A histidine sits in a proline-rich loop of hydroxymyristoyl-ACP dehydratase, a fatty acid synthesis enzyme from Gammaproteobacteria. It marks one side of our target site, which continues across a partly hydrophobic helix to a strand.

The target sequence: MQTLIQSTIRHIGAGHPSLPGHFPGHPVVPGVVILDQVAAVAHAHGLGPVEALPQVKFLAPLGPETAFRVEIDPPGHGGRQAFRVLAADGEAPVTFCAGQLITTHDTADA

The starting design, a 94-residue minibinder: MAIYYPEYSKIKKVWTAEAKSKEELIKLFKKELKKFKKFKKSVIYPGEDGNLRLYAHLEDEDGKLYDLFLAGYNPKRKKFEPLFIIEEYLKEEQ

In silico complex, binder last:
Amino acid sequence: MQTLIQSTIRHIGAGHPSLPGHFPGHPVVPGVVILDQVAAVAHAHGLGPVEALPQVKFLAPLGPETAFRVEIDPPGHGGRQAFRVLAADGEAPVTFCAGQLITTHDTADA
Amino acid sequence: MAIYYPEYSKIKKVWTAEAKSKEELIKLFKKELKKFKKFKKSVIYPGEDGNLRLYAHLEDEDGKLYDLFLAGYNPKRKKFEPLFIIEEYLKEEQ
């Protein structure tokens, strides 16, 4: 049984391969790259691979070099886990992305 | 926090497939790319786990923009089971 997952502070470096041309003069991390961060945090904390994303909302643009954390709640109804990607600064952190994911249930890290 | 409705993009589709090699993974990615009018960009790069990520920024026949993403390794199944995600941009190209 998992408790709330909270990542360490993360960022997407300005040299990330997805950034050139996205968008010229205004770099914004693609939403799919943000979701890969969520999947990586899930995996690092012993969850199985992400199989579905029943809900995803992109709530603010994420820039390169901007510090963030990923939080993933314990499983609720239907095995869905809420997640959010939050700015890792300020008193009321901005939410960049929020949604629900489903993983294949995996054993604890072995 | 108030419910915020993303106005610039949404996730259009998420699915998985199997691949037995990096070459099959790239073939699956290219098959999806052919459904679009043109690439604005495509890249292949290693993720944090060292496994390939395949990303493309794409345009369809109507000028709508998409991002296609594939993560090519499924550690639970210990094989290449790519996770495909299509993000559709809704209106912020002006």
């Amino acid at each position: 049984m998992q408790t709330l997952i909270q990542s360490t502070i993360r960022h997407i470096g300005a040299g990330h391969p997805s950034l050139p041309g996205h968008f010229p003069g205004h770099p914004v991390v693609p939403g799919v790259v943000i979701l890969d961060q969520v999947a990586a945090v899930a995996h690092a904390h012993g969850l199985g691979p992400v199989e579905a994303l029943p809900q995803v909302k992109f709530l603010a643009p994420l820039g390169p070099e901007t510090a963030f954390r990923v939080e993933i709640d314990p499983p609720g109804h239907g095995g869905r886990q809420a997640f959010r990607v939050l700015a890792a600064d300020g008193e009321a952190p901005v939410t960049f992305c929020a949604g629900q994911l489903i993983t294949t249930h995996d054993t604890a890290d072995a | 926090m108030a419910i915020y409705y993303p106005e610039y993009s949404k996730i259009k589709k998420v699915w998985t497939a199997e691949a037995k090699s990096k070459e099959e993974l790239i073939k699956l990615f290219k098959k999806e790319l052919k459904k679009f009018k043109k690439f604005k960009k495509s890249v292949i790069y290693p993720g944090e786990d060292g496994n390939l990520r395949l990303y493309a920024h794409l345009e369809d026949e109507d000028g709508k923009l998409y991002d296609l993403f594939l993560a090519g390794y499924n550690p639970k199944r210990k094989k290449f089971e790519p996770l495909f995600i299509i993000e559709e941009y809704l209106k912020e190209e002006q």

All structures and outcomes here are computed predictions, and no binding was measured. Each mutant edits the binder and is compared with the baseline, the best design so far.

What does P6I do to a binder loop whose proline rests on target Phe58?

Result: Predicted affinity falls sharply. Ile6 finds no steady partner, the binder shifts, and hydrogen bonds to target Ser18 and His22 are lost. Proline's rigidity may help position the loop.

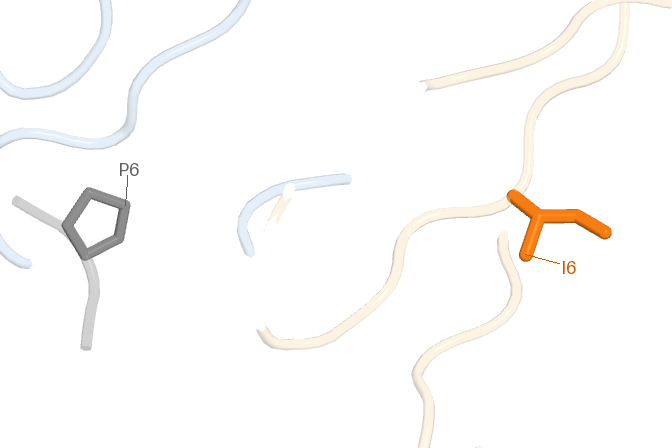
P6I, with the old binder overlaid on the new pose; close-ups show old side chains gray, new ones orange and target residues blue, though none is near enough here. The close-ups each come from a single predicted structure, whose polar contacts are dashed; only those that persist from model to model count as bonds in the text.

How does Y5P+P75I fare? Both edits are in binder loops, where Tyr5 has no lasting target contact and Pro75 grazes target His43.

Result: Predicted binding is improved, and this becomes the baseline. Ile75 lies against target Pro49, and binder Thr16 gains contact with target Glu51. The added packing may help, but neither edit can be credited alone.

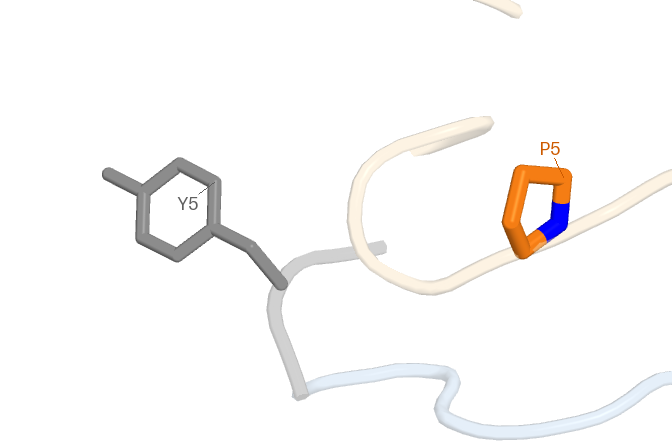
Y5P, with the old binder overlaid on the new pose and no target residue in range.

What about R53A+I85L, on two binder strands? Arg53 forms a salt bridge with target Asp36, while Ile85 nestles among target Val32, Leu35 and Leu53.

Result: The mutant ranks far lower and cannot be placed reliably on the target. Losing the charge pair, reshaping the hydrophobic contact, or both could be responsible.

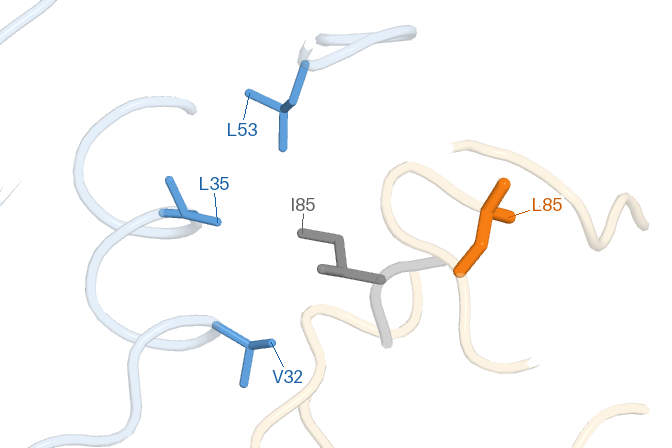
I85L, overlaid on the earlier pose beside target Val32, Leu35 and Leu53.

Binder Ala71, on a strand, only brushes target Asp36. What happens with A71R?

Result: Predicted binding is reduced, although Arg71 forms a salt bridge with target Asp36 and touches Ala39. Binder Arg53 already pairs with that aspartate, so a second arginine may crowd positive charges together.

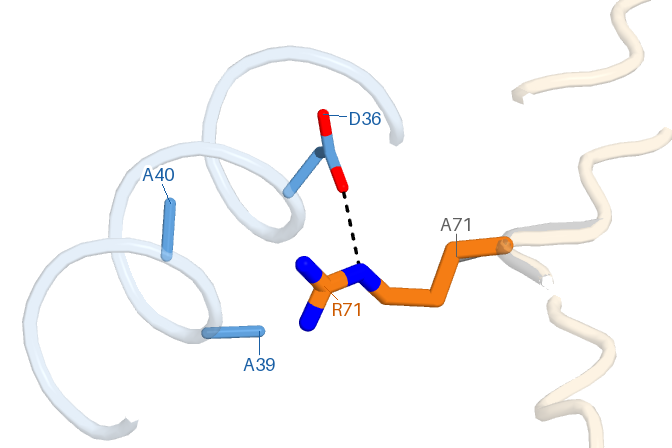
A71R with target Asp36, Ala39 and Ala40.

What follows from the strand edits K41I+L65E? Binder Lys41 hydrogen-bonds to the target backbone at Pro17, Ser18 and Pro20, while binder Leu65 makes no regular contact.

Result: This is a much poorer predicted binder, with no dependable binding position. Isoleucine's side chain cannot donate hydrogen bonds, a plausible cause, though the new glutamate may also matter.

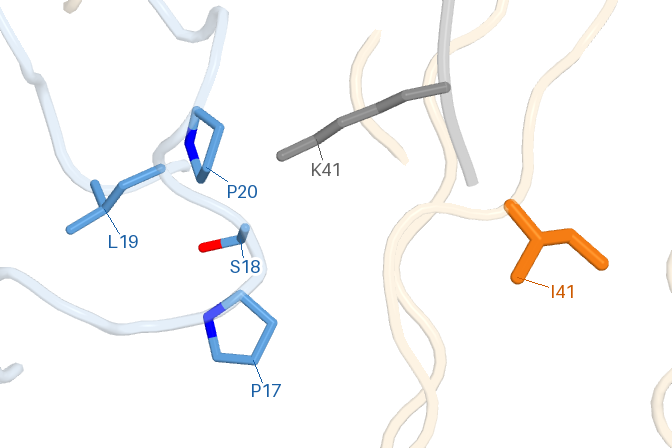
K41I, overlaid on the earlier pose beside target Pro17, Ser18, Leu19 and Pro20.

Binder Asp67 reaches from a strand to hydrogen-bond with target His22. How does the one-carbon extension D67E compare?

Result: Predicted affinity falls steeply. Glu67 keeps the bond, but binder His57 loses contact with that histidine, and binder Leu83 with target Glu51. The extra length probably disturbs the surrounding fit.

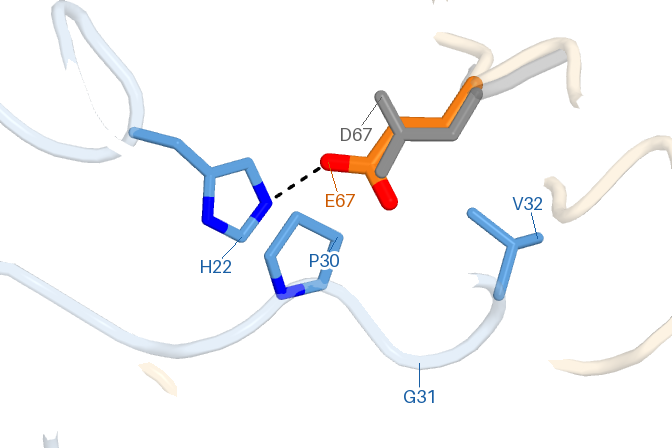
D67E with target His22, Pro30, Gly31 and Val32.

What does L83T do where the binder's strand leucine lies against target Val50 and Glu51?

Result: The edit is expected to reduce affinity greatly. Thr83 only skims target Pro49 and Val50, and binder Ile75 comes away from that proline. Threonine is probably too short and polar to fill the space.

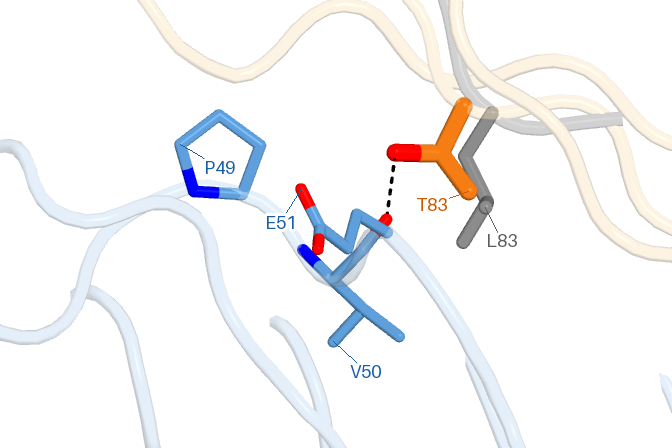
L83T with target Pro49, Val50 and Glu51.

Where does Y73F+E81T land? In the binder's loops, Tyr73 touches target Ala39 and Pro49, and Glu81 sits near the like-charged target Glu51.

Result: It ranks lower. Phe73 hardly reaches target Pro49, binder Ile75 loses it, and Thr81 has no steady partner. Lost packing may outweigh any relief from repulsion, though the two edits cannot be separated.

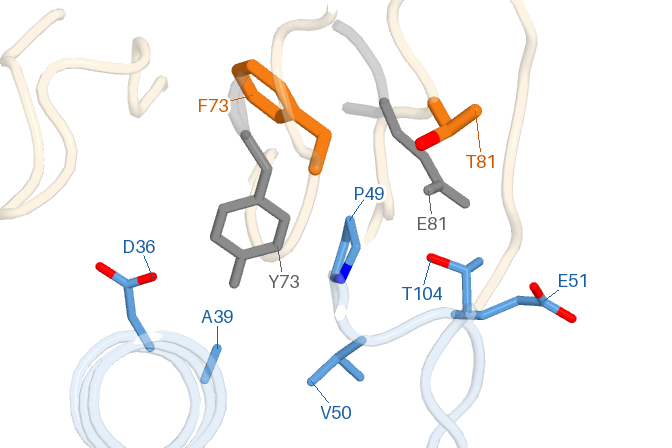
Y73F+E81T with target residues including Ala39, Pro49 and Glu51.

Binder Tyr55, on a strand, spans target Ser18, Pro30 and Val32. What is the effect of Y55S?

Result: Predicted binding is greatly reduced. Ser55 keeps none of those contacts, and binder Lys41 loses its bonds to target Pro17 and Ser18, although binder His57 gains one to that serine's backbone. The ring seems to support its neighbours as well as fill space.

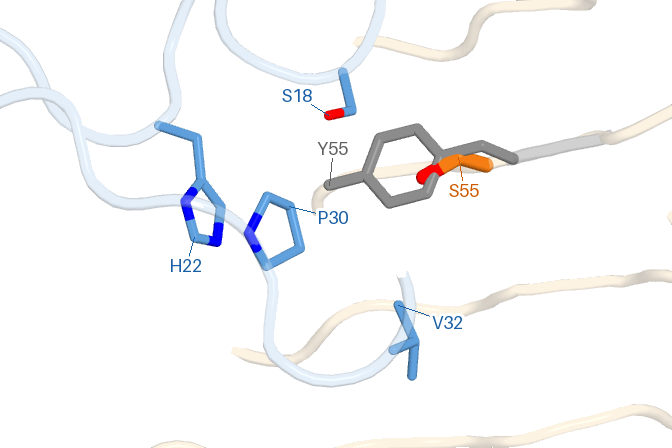
Y55S with target Ser18, His22, Pro30 and Val32.

What if V14W+L83Y puts aromatic rings on two binder strands? Val14 touches target Leu53, and Leu83 meets target Val50 and Glu51.

Result: Predicted affinity falls a long way. Trp14 contacts target Glu51 and Leu53, and Tyr83 hydrogen-bonds to target Asp36, but binder Thr16 and Ile75 lose their packing. One or both rings may be too bulky.

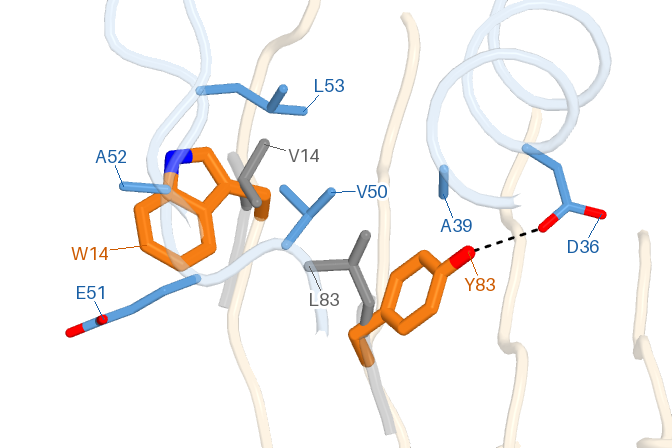
V14W+L83Y with target residues including Asp36, Val50, Glu51 and Leu53.

How does Y4L+L83T do? Binder Tyr4, in a loop, leans on target Phe23, and binder Leu83 again starts against target Val50 and Glu51.

Result: The pair ranks much lower. Leu4 meets target Pro61, Thr83 hydrogen-bonds to the backbone of target Val50, and binder Ile75 leaves target Pro49. Given its effect alone, L83T could account for the drop.

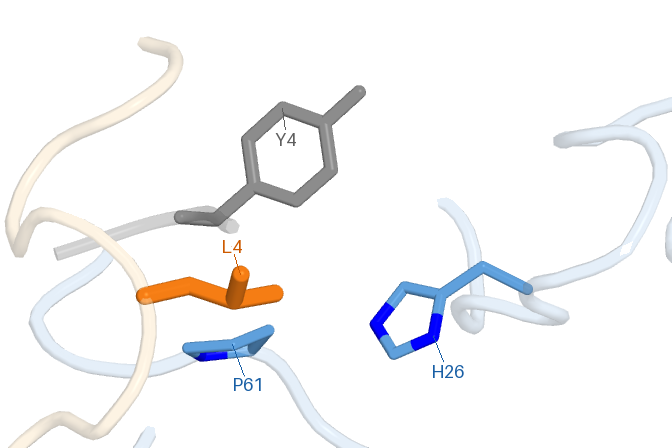
Y4L near target His26 and Pro61, with the old binder overlaid on the new pose.

Binder Phe69, on a strand, covers target Val32 and Asp36. What comes of adding a hydroxyl with F69Y?

Result: The mutant is a far poorer predicted binder. Tyr69 keeps both contacts and hydrogen-bonds to the aspartate, while binder Leu83 loses target Glu51. The contacts do not explain so large a drop.

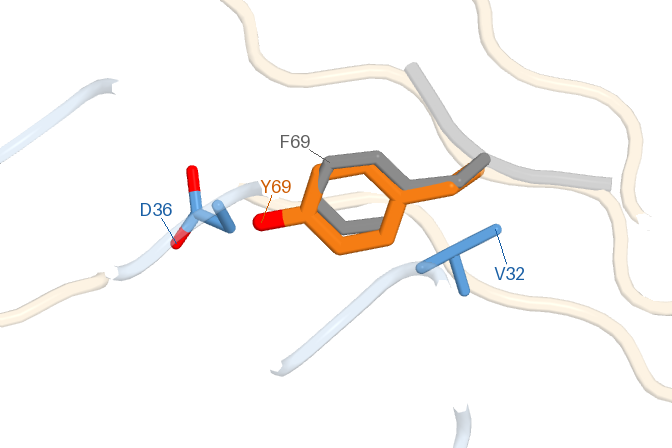
F69Y with target Val32 and Asp36.

What happens when R53Y+E81H replaces both the binder arginine paired with target Asp36 and the binder glutamate near target Glu51?

Result: Predicted binding is severely reduced, and the binder's placement is uncertain. Both mutants lacking Arg53 behave this way, which points to its salt bridge, though each carries a second edit.

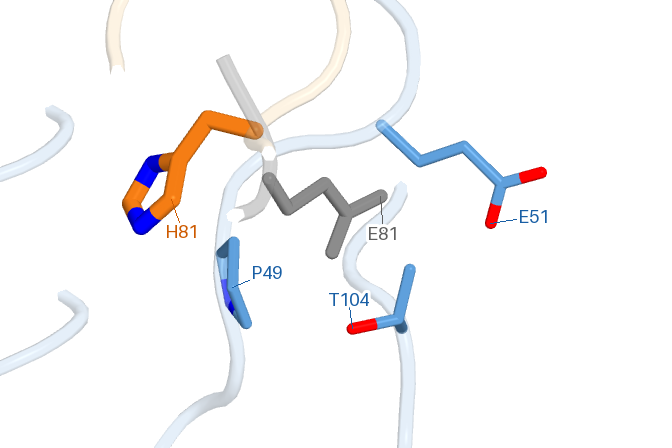
E81H with target Pro49, Glu51 and Thr104.

And E81K, which reverses the charge of the binder's loop glutamate near target Glu51?

Result: Predicted affinity rises, and E81K joins the baseline. Lys81 forms a salt bridge with target Glu51, while binder Ile75 loses contact with target Pro49. Turning repulsion into attraction is the likely gain.

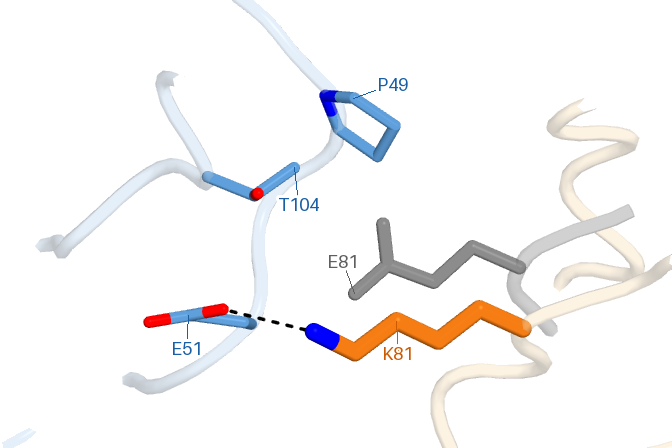
E81K with target Pro49, Glu51 and Thr104.

What does E48K+E87I change? Binder Glu48, in a loop, pairs with target Arg10, and binder Glu87, on a strand, hydrogen-bonds to the target backbone at Gly31 and Val32.

Result: Together the edits are expected to reduce affinity substantially. Lys48 has no stable partner. Ile87 touches target Gly31, Val32 and Phe58, but binder Ile11 loses packing and binder Asp67 its bond to target His22. The new contacts apparently cannot replace the lost ones.

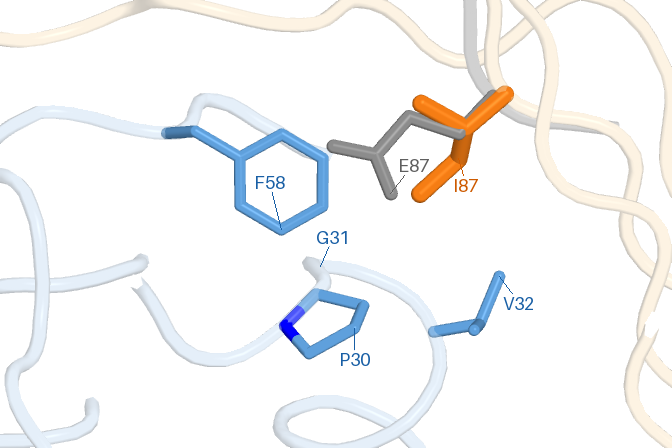
E87I with target Pro30, Gly31, Val32 and Phe58.

Binder Lys79 sits in a loop without a lasting target contact. How does K79T fare?

Result: It ranks lower. Thr79 has no lasting contact either, and packing elsewhere increases, so the contacts leave the decline unexplained.

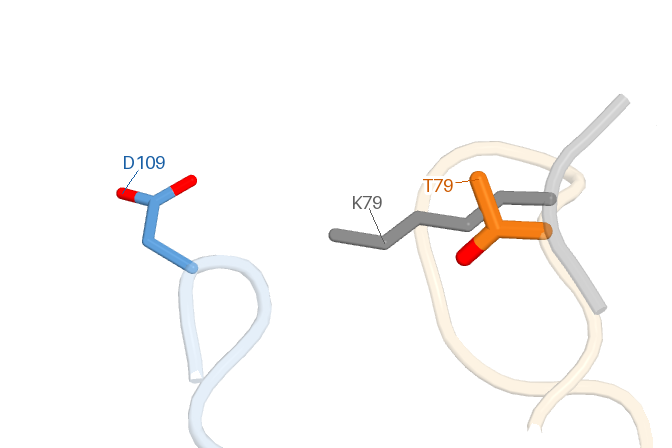
K79T with target Asp109.

What about R77K, which swaps positive side chains at a binder loop position with no regular target partner?

Result: Predicted binding is essentially unchanged, and the baseline stays. Lys77 also finds no partner, though binder Pro6 now touches target Phe58. Keeping the charge probably makes this a mild swap.

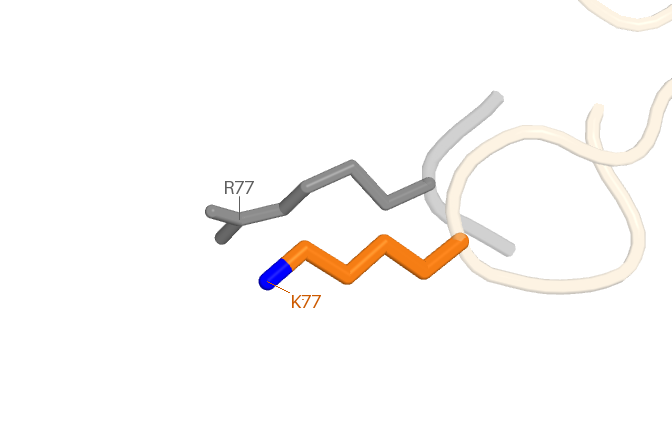
R77K, with no target residue near enough to draw.

The best design is Y5P+P75I+E81K, a far better predicted binder than the start. In its model, binder Ile75 rests on target Thr107.

Its sequence: MAIYPPEYSKIKKVWTAEAKSKEELIKLFKKELKKFKKFKKSVIYPGEDGNLRLYAHLEDEDGKLYDLFLAGYNIKRKKFKPLFIIEEYLKEEQ

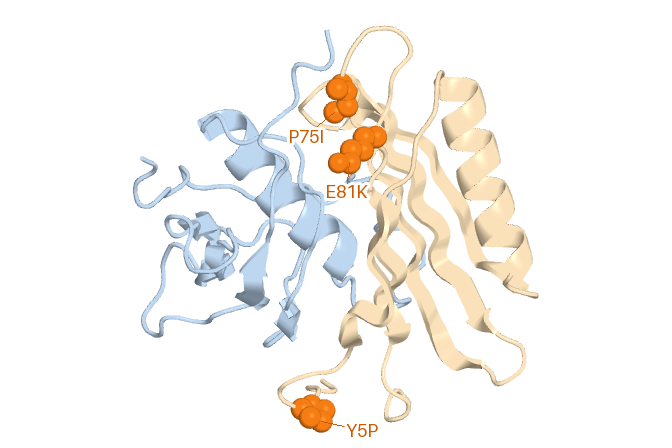
The final complex, with the target pale blue, the binder pale orange and side chains that differ from the start as orange spheres.

The predictions favor a binder whose strands lay closely fitted nonpolar and aromatic side chains on the target. Binder Tyr55, Phe69 and Ile85 gather around target Val32, and binder Leu83 covers target Val50 and Glu51. Single edits support a large ring at 55, phenylalanine over tyrosine at 69, leucine over threonine at 83, and proline in the loop at 6.

Around that core, they favor matched polar partners, most clearly a lysine at binder position 81 for target Glu51 and a short aspartate at 67 for target His22. Paired edits suggest, less firmly, keeping binder Arg53 for target Asp36, binder Glu48 for target Arg10, and binder Lys41 and Glu87 for the target's backbone.

They argue against shrinking or enlarging the core side chains and against bringing a second arginine to target Asp36. A new hydrogen bond or salt bridge is not enough by itself, since several mutants gain one and still lose predicted affinity.